Biochemist: What surface does this antibody Fv cover on its target, a SprT-like domain-containing protein from Flavobacteriales?

The target sequence is: MDQNIATYIPEAAQGQIHTLLNDKDLQITVKKDRKTRHGDYRKLKNGGHQITVNASLNPCRFLVTLLHEIAHYHAYQFYGNGIKPHGLEWKQMFQKVLVPGVSRDA

The starting Fv is: VH: EVQLVESGGGLVQPGGSLRLSCAASGFTFSSYVMHWVRQAPGKGLEWVASIYSGVGPTSYADSVKGRFTISADTSKNTAYLQMNSLRAEDTAVYYCARLERFLYDGRTVFVVGYWGQGTLVTVSS VL: DIQMTQSPSSLSASVGDRVTITCRASQSIDSDYFAWYQQKPGKAPKLLIYSASRLQSGVPSRFSGSRSGTDFTLTISSLQPEDFATYYCQQRDSNPRLTFGQGTKVELK

Predicted starting complex, target first:
């Protein structure tokens, strides 16, 4: 797992993000600023998955953008192919990943 | 070695409740999709419910929605199936199963690869 | 919902016979979400074939799987005594729901 993203997110969220990204087939790349999008998720031809997020976002916006793209990955894992990118399945997944995992254990 | 052990089955009257457990060993439980699949005597396999352990989403067959609840406790490496308002047609062997995810020829493959031995639930007057 | 229809529902065969079981999906599905299982009485299902055509580790080479359109086929090239069992196809392509065929029982003639 690439550890460079830890410096872009709030310290309190690092445990949650580590849990959500504990898969070897998912890569995260921090990109120079793009005007058309803050983040992106795609399936790679080699069977892996890639998320990209713009470097210049403040930590809270970086976190929310990252979680938006993480929701695509986990929606694919749970619901499979054939779901709409921002359909009901994605929205349900995004709501689940937005709830801080830390709050359930205190 | 991956193992799944179901427990909690037994005889129950219609309208009653049971809680099934699936104790997992040999792997990290979080980040796996776990399934409950049942088989009525002399019948085929029927999917019941799924949970994405550690991530949270659940899904249910129409025949059990509102009556059954799947859950997981990742600290105990255990999935649960709470069964309420049981009916005679819920009589079955209940299997716990793990969804496998691995790379094959550059593609991600999803297949149910590990099954427990099952626990029998009998719903009878 | 995707339905999986197996045929035949049962068959009788002798040791050494070639056995073919077909599973038809009600619409196109991804082979990477399709599998064949073997189940013996009193036992849990056992994975035989994944991705429509790939043998699971430890499964004898007499088992093979193939696909033509929406038809998936399990073949046993030379039936052995231990192969008398019920066989199920399964897919996952439409959402987290697992969909099984109704099963094919292979019996000794």
């Amino acid at each position: 797992m690439d550890q460079n993203i830890a410096t872009y997110i709030p310290e309190a969220a690092q445990g949650q993000i580590h849990t959500l990204l504990n898969d070897k087939d998912l890569q995260i790349t921090v990109k120079k600023d793009r005007k058309t999008r803050h983040g992106d998720y795609r399936k790679l031809k080699n069977g892996g998955h890639q998320i990209t997020v713009n470097a210049s976002l403040n930590p809270c916006r970086f976190l929310v953008t990252l979680l938006h793209e993480i929701a695509h990955y986990h929606a694919y894992q749970f619901y499979g192919n054939g779901i709409k990118p921002h359909g009901l399945e994605w929205k349900q997944m995004f709501q689940k990943v937005l709830v801080p995992g830390v709050s359930r254990d205190a | 070695e991956v193992q799944l052990v179901e427990s909690g089955g037994g005889l129950v009257q219609p309208g009653g409740s049971l809680r099934l457990s699936c104790a997992a060993s040999g792997f990290t439980f979080s980040s796996y999709v776990m399934h409950w699949v049942r088989q009525a005597p002399g019948k085929g396999l029927e999917w019941v419910a799924s949970i994405y352990s550690g991530v949270g989403p659940t899904s249910y067959a129409d025949s059990v929605k509102g009556r059954f609840t799947i859950s997981a406790d990742t600290s105990k490496n255990t999935a649960y199936l709470q069964m309420n308002s049981l009916r005679a047609e819920d009589t079955a062997v209940y299997y716990c199963a793990r969804l496998e995810r691995f790379l094959y020829d550059g593609r991600t493959v999803f297949v149910v690869g590990y099954w427990g031995q099952g626990t029998l639930v009998t719903v009878s007057s | 919902d995707i339905q999986m229809t197996q045929s035949p529902s049962s068959l009788s065969a002798s040791v050494g016979d070639r056995v073919t079981i077909t599973c038809r999906a009600s619409q196109s599905i991804d082979s990477d979400y399709f599998a064949w299982y073997q189940q013996k009485p009193g036992k849990a299902p056992k994975l035989l074939i994944y991705s429509a055509s790939r043998l699971q580790s430890g499964v004898p080479s007499r088992f093979s799987g193939s696909r033509s359109g929406t038809d998936f086929t399990l073949t046993i090239s030379s039936l052995q005594p231990e192969d008398f069992a019920t066989y199920y196809c399964q897919q996952r392509d439409s959402n987290p729901r697992l969909t099984f065929g109704q099963g094919t029982k292979v019996e000794l003639k």

Structural biologist: It covers a helix rich in aromatic residues, the loop that follows, and parts of a neighbouring helix, a strand and an acidic loop. All structures and outcomes here are computed predictions, with nothing measured at the bench. HC and LC mark the antibody's heavy and light chains, each numbered sequentially rather than by an antibody scheme. Each round is compared with the best design so far, the reference.

Biochemist: How would you characterise the effect of HC T108E?

Structural biologist: Improved binding is predicted, and this becomes the reference. In CDR-H3, threonine hydrogen bonds to the backbone of target G47. Glutamate instead packs against and hydrogen bonds to target H49 on the strand and Y76 on the aromatic helix. Its longer polar reach seems to outweigh the cost of sitting near the negatively charged target D25.

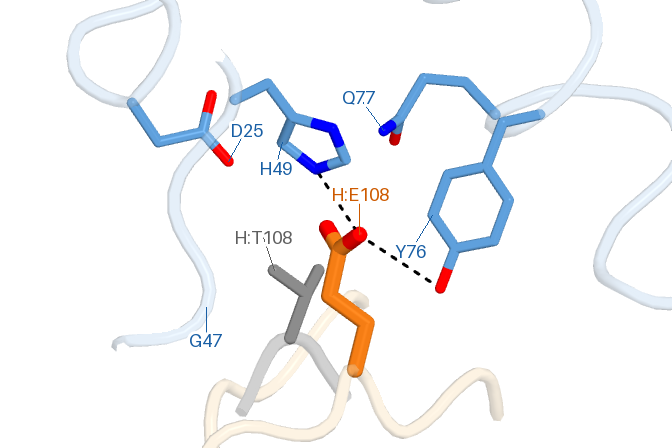
HC T108E is shown with the old side chain in gray, the new one in orange, and target D25, G47, H49 and Y76 in blue. Dashes in these pictures mark polar contacts in a single prediction; the text follows the consensus of the predictions, so the two can differ.

Biochemist: Does HC E108L weaken or strengthen binding?

Structural biologist: It greatly weakens predicted binding, so glutamate stays. The antibody can no longer be placed with confidence. Leucine cannot make glutamate's hydrogen bonds to target H49 and Y76, which suggests that nonpolar bulk is a poor replacement here.

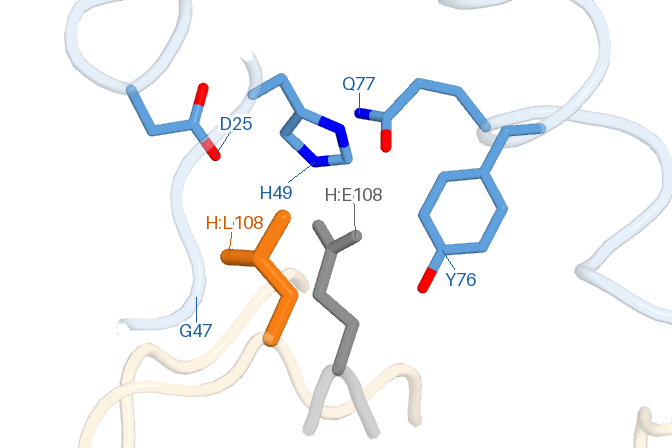
HC E108L is shown with target D25, H49 and Y76.

Biochemist: Before I put HC P57W on the order sheet, does it hurt binding?

Structural biologist: Yes, binding is expected to suffer, and we keep proline. This CDR-H2 residue rests against target F78, M93 and K96, spanning two helices. Tryptophan may be too large for that space, though there is no reliable pose to confirm it.

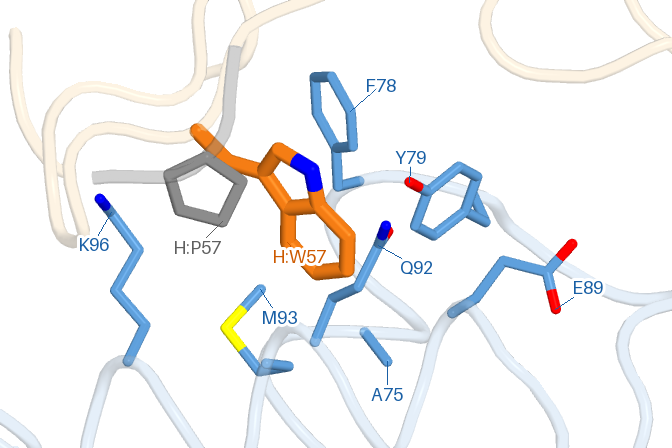
HC P57W is shown with target F78, M93 and K96.

Biochemist: What is the outcome for LC S94N?

Structural biologist: Essentially unchanged binding is predicted, and the reference stands. Serine in CDR-L3 has no lasting target contact, and asparagine only grazes target Y79 and G82. Hydrogen bonds appear elsewhere, from HC G106 to target G47 and HC E108 to target Q77, without evident benefit.

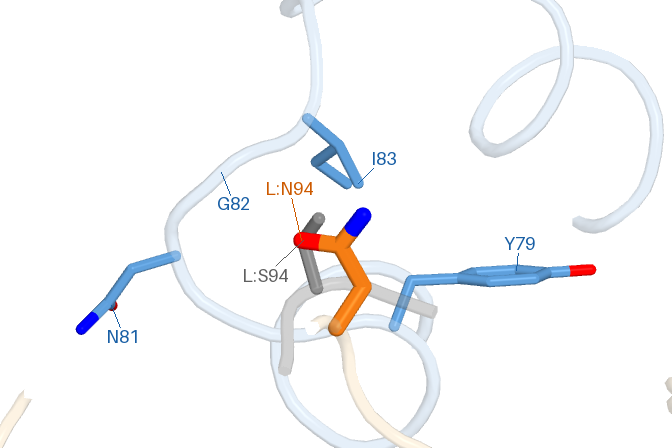
LC S94N is shown with target Y79, N81 and G82.

Biochemist: Is binding weaker or stronger with HC P57D?

Structural biologist: Much weaker in the prediction, so proline stays again. No dependable arrangement of the complex emerges. Target K96 might seem a partner for aspartate, but proline also touches target F78 and M93, and placing a charge against those nonpolar side chains is probably costly.

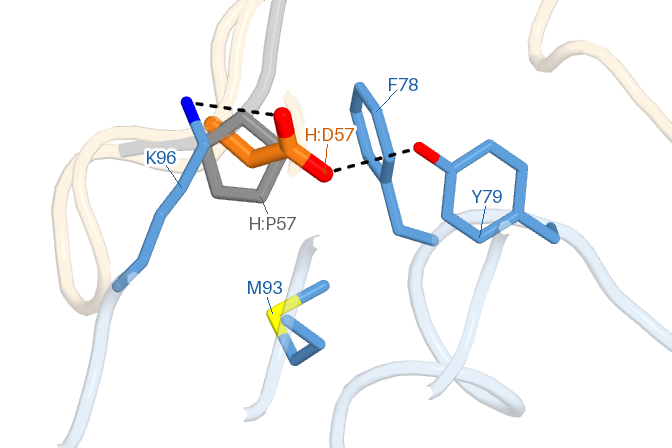
HC P57D is shown with target F78, M93 and K96.

Biochemist: Would I lose binding by ordering LC Y33V?

Structural biologist: No, it is modelled as essentially neutral, though it isn't carried forward. The CDR-L1 tyrosine lies against target G80 and hydrogen bonds to the backbone of target N81. Valine loses both contacts, while HC G106 gains a backbone hydrogen bond with target G47. Either the tyrosine contributes little or that gain compensates.

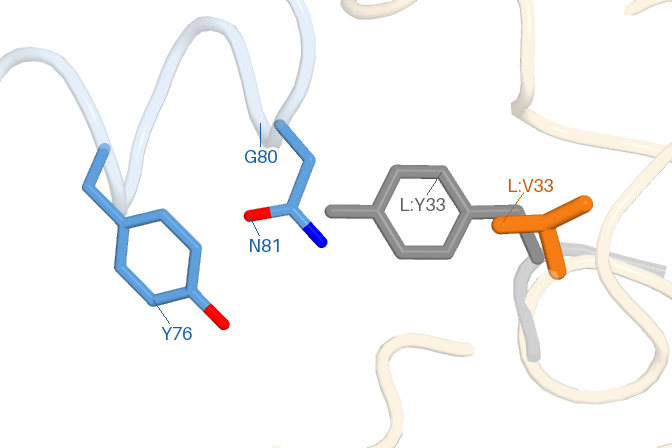
LC Y33V is shown with target Y76, G80 and N81.

Biochemist: Characterise binding with HC Y52F.

Structural biologist: Impaired, according to the prediction, so tyrosine remains. In CDR-H2, it packs against target H74, Q77 and F78 and hydrogen bonds to that histidine. Phenylalanine keeps the ring but lacks the hydroxyl, pointing to a role for the hydrogen bond, although the variant's own contacts are uncertain.

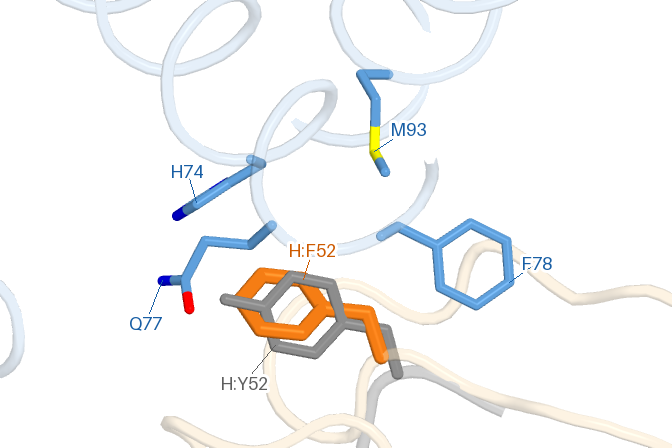
HC Y52F is shown with target H74, Q77 and F78.

Biochemist: Does HC I51R strengthen binding or weaken it?

Structural biologist: It sharply weakens computed binding and is dropped. Isoleucine only brushes target F78, and the arginine variant has no trustworthy placement, so contacts don't explain the loss. A long, charged side chain might disturb the packing that supports CDR-H2.

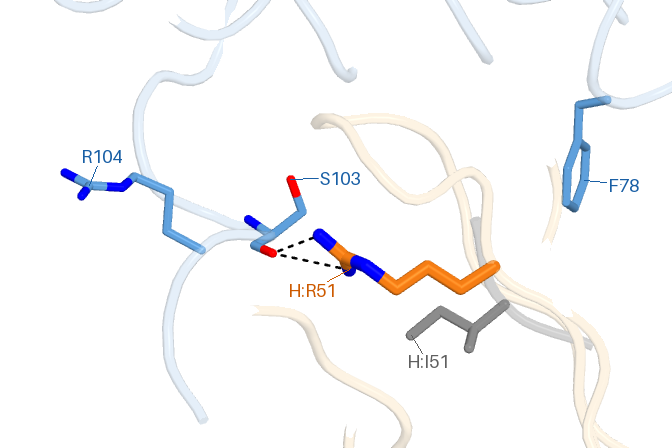
HC I51R is shown with target F78, S103 and R104.

Biochemist: Before HC R101Y goes on my order, is it harmful?

Structural biologist: Yes, predicted binding suffers, and the reference is unchanged. The CDR-H3 arginine forms a salt bridge with target D25, and both packs against and hydrogen bonds to target Q77. With tyrosine, the binding geometry is unresolved. Losing the positive charge beside the acidic loop is a likely cause.

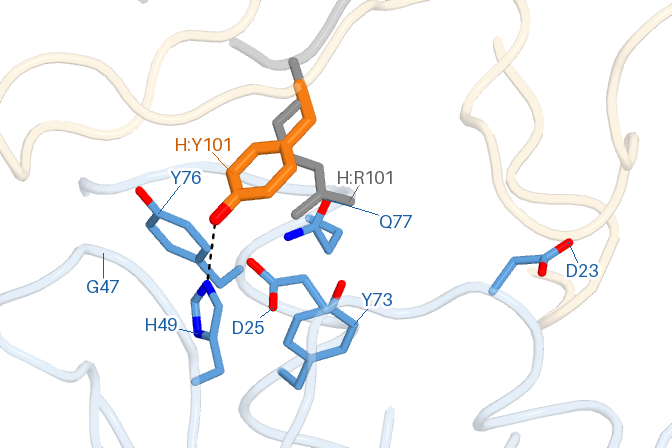
HC R101Y is shown with target D23, D25 and Q77.

Biochemist: How does binding fare with HC S59W?

Structural biologist: It is predicted to be severely impaired, so serine stays. This CDR-H2 residue makes only glancing contact with target F78, leaving little direct interaction to lose. Tryptophan may crowd the aromatic helix, but the complex is too uncertain to show that.

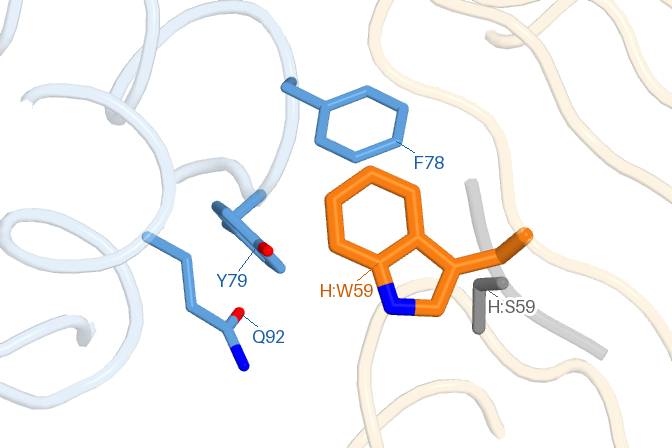
HC S59W is shown with target F78, Y79 and Q92.

Biochemist: Does HC F110K weaken or strengthen the interaction?

Structural biologist: Neither; computed binding is steady, and we keep phenylalanine. Both side chains pack against target Y76 from CDR-H3, and lysine adds a hydrogen bond to target Q77. Other hydrogen bonds form, including HC S31 to target D23, but target Q77 loses its packing with HC R101 and its backbone bond to LC R92. The changes may roughly cancel.

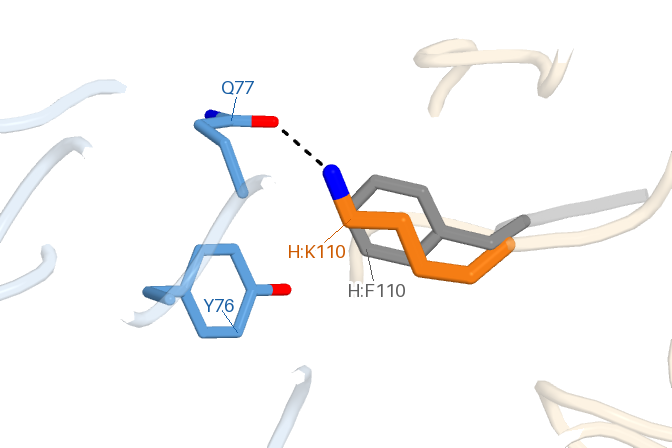
HC F110K is shown with target Y76 and Q77.

Biochemist: If I order HC G54K, does binding suffer?

Structural biologist: No, it is predicted to help greatly, and this becomes the reference. Glycine in CDR-H2 has no persistent target contact. Lysine forms a salt bridge with target D23, hydrogen bonds to the backbone of target N22 and lies against target H74. Its length and charge appear well suited to reaching the acidic loop. Elsewhere, HC S31 and HC R101 gain hydrogen bonds to target D23 and Y73 respectively, and HC V55 gains packing against target K96.

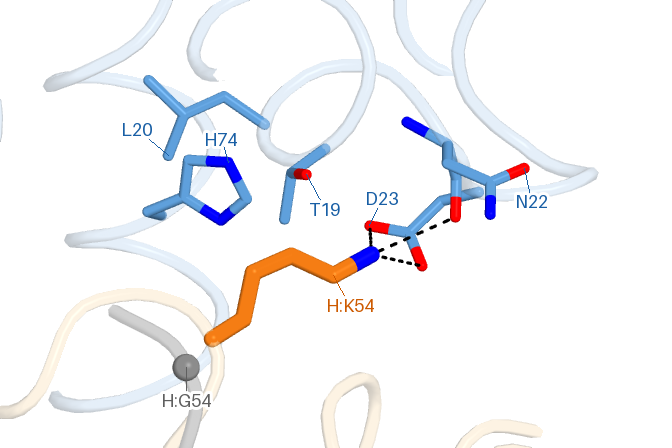
HC G54K is shown with target L20, N22, D23 and H74.

Biochemist: Describe the binding outcome of HC R101K.

Structural biologist: Improved binding is computed, so lysine joins the reference. Arginine at this stage forms salt bridges with target D23 and D25 and hydrogen bonds to target Y73 and Q77. Lysine keeps only the links to target D25 and Q77. Meanwhile, HC F110 gains packing against target G80, HC L103 leaves target G47, and LC R92 shifts its hydrogen bond from the backbone of target F78 to that of Y79. Given the tyrosine result, positive charge seems useful here, but the contacts don't clearly explain lysine's advantage.

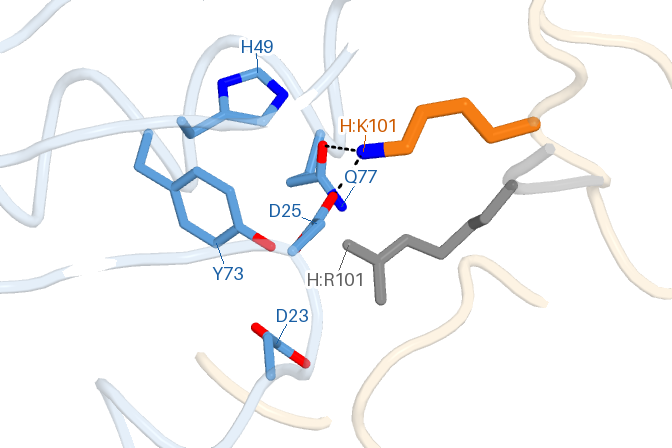
HC R101K is shown with target D23, D25, Y73 and Q77.

Biochemist: Is binding stronger or weaker with HC P57A?

Structural biologist: Neither; it holds about level in the prediction, and proline is retained. Alanine still touches target F78 and K96, though not M93. LC R92 regains its bond to the backbone of target F78, while HC D73 comes near the like-charged target D105. Beside the tryptophan and aspartate results, this suggests that being compact and nonpolar matters more than having proline's ring.

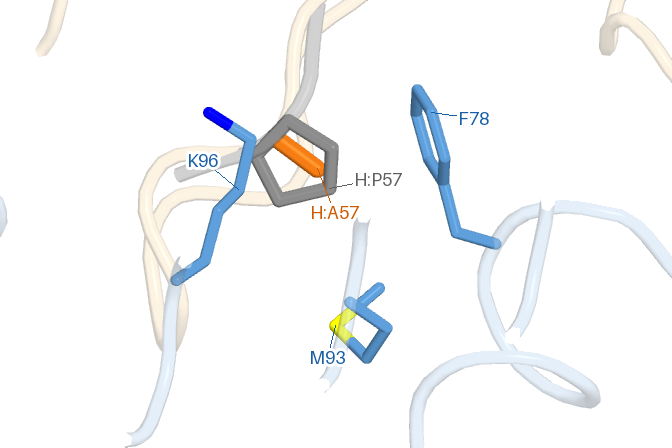
HC P57A is shown with target F78, M93 and K96.

Biochemist: Before I order LC D30S, does it cost any binding?

Structural biologist: No, it is expected to be about neutral, and the reference stands. This CDR-L1 aspartate hydrogen bonds to target N81 in the starting design, but has no stable contact in the reference. Serine has none either, which probably explains the tolerance. LC R92 swaps backbone partners from target Y79 to F78.

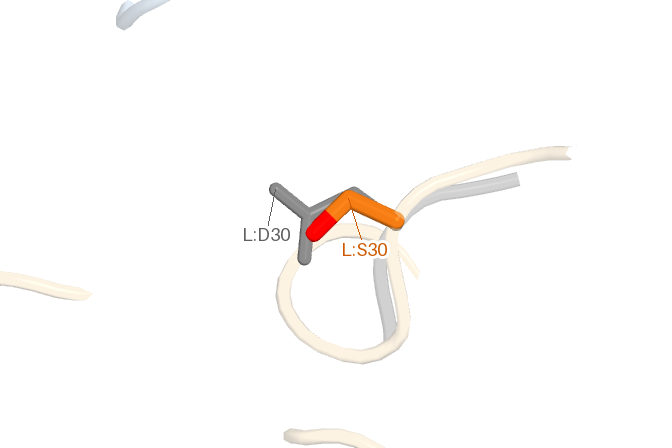
LC D30S is shown with no target residue near enough to draw.

Biochemist: How would you characterise HC L99T?

Structural biologist: Modelled binding is essentially unchanged, so leucine stays. It only skims target Q77 from CDR-H3, and threonine makes no sustained contact. Such a light touch apparently contributes little.

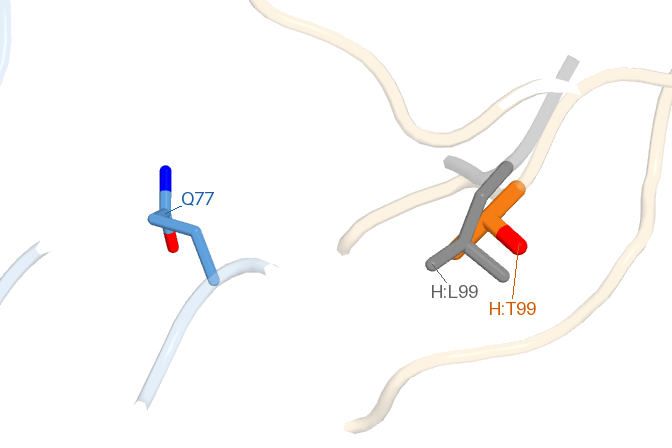
HC L99T is shown with target Q77.

Biochemist: Which design comes out best overall?

Structural biologist: The one carrying HC T108E, HC G54K and HC R101K. Its predicted binding is far better than the starting design's, and its interface is modelled with confidence.

Its sequence is: VH: EVQLVESGGGLVQPGGSLRLSCAASGFTFSSYVMHWVRQAPGKGLEWVASIYSKVGPTSYADSVKGRFTISADTSKNTAYLQMNSLRAEDTAVYYCARLEKFLYDGREVFVVGYWGQGTLVTVSS VL: DIQMTQSPSSLSASVGDRVTITCRASQSIDSDYFAWYQQKPGKAPKLLIYSASRLQSGVPSRFSGSRSGTDFTLTISSLQPEDFATYYCQQRDSNPRLTFGQGTKVELK

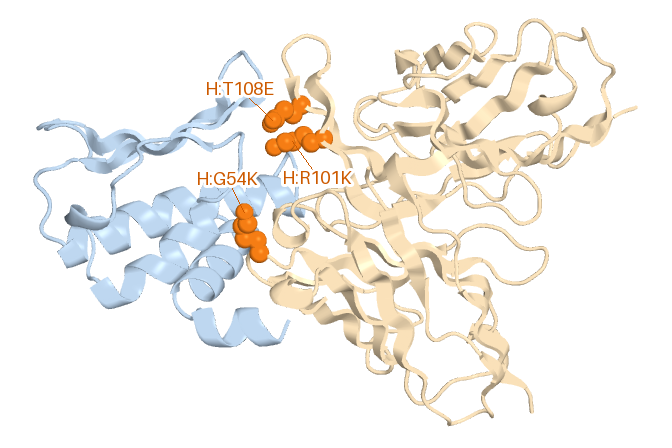
The whole final complex is shown with the target in pale blue, the antibody in pale orange, and the side chains from HC G54K, R101K and T108E as orange spheres.

Biochemist: So what does this target want from a binder?

Structural biologist: The predictions favor a close fit around the aromatic helix, flanked by long polar side chains. They favor lysines at HC 54 and HC 101, pairing with target D23 and D25, and glutamate at HC 108, hydrogen bonding to target H49 and Y76. Against the helix, they prefer tyrosine at HC 52, with its hydroxyl available to target H74, and a compact nonpolar residue at HC 57 beside target F78. HC 99, HC 110, LC 30, LC 33 and LC 94 each tolerate the one substitution tried.

They argue against tryptophan's bulk at HC 57 or HC 59, negative charge at HC 57, and arginine at HC 51. They also disfavor removing the hydroxyl at HC 52, the positive charge at HC 101 or the polar tip at HC 108.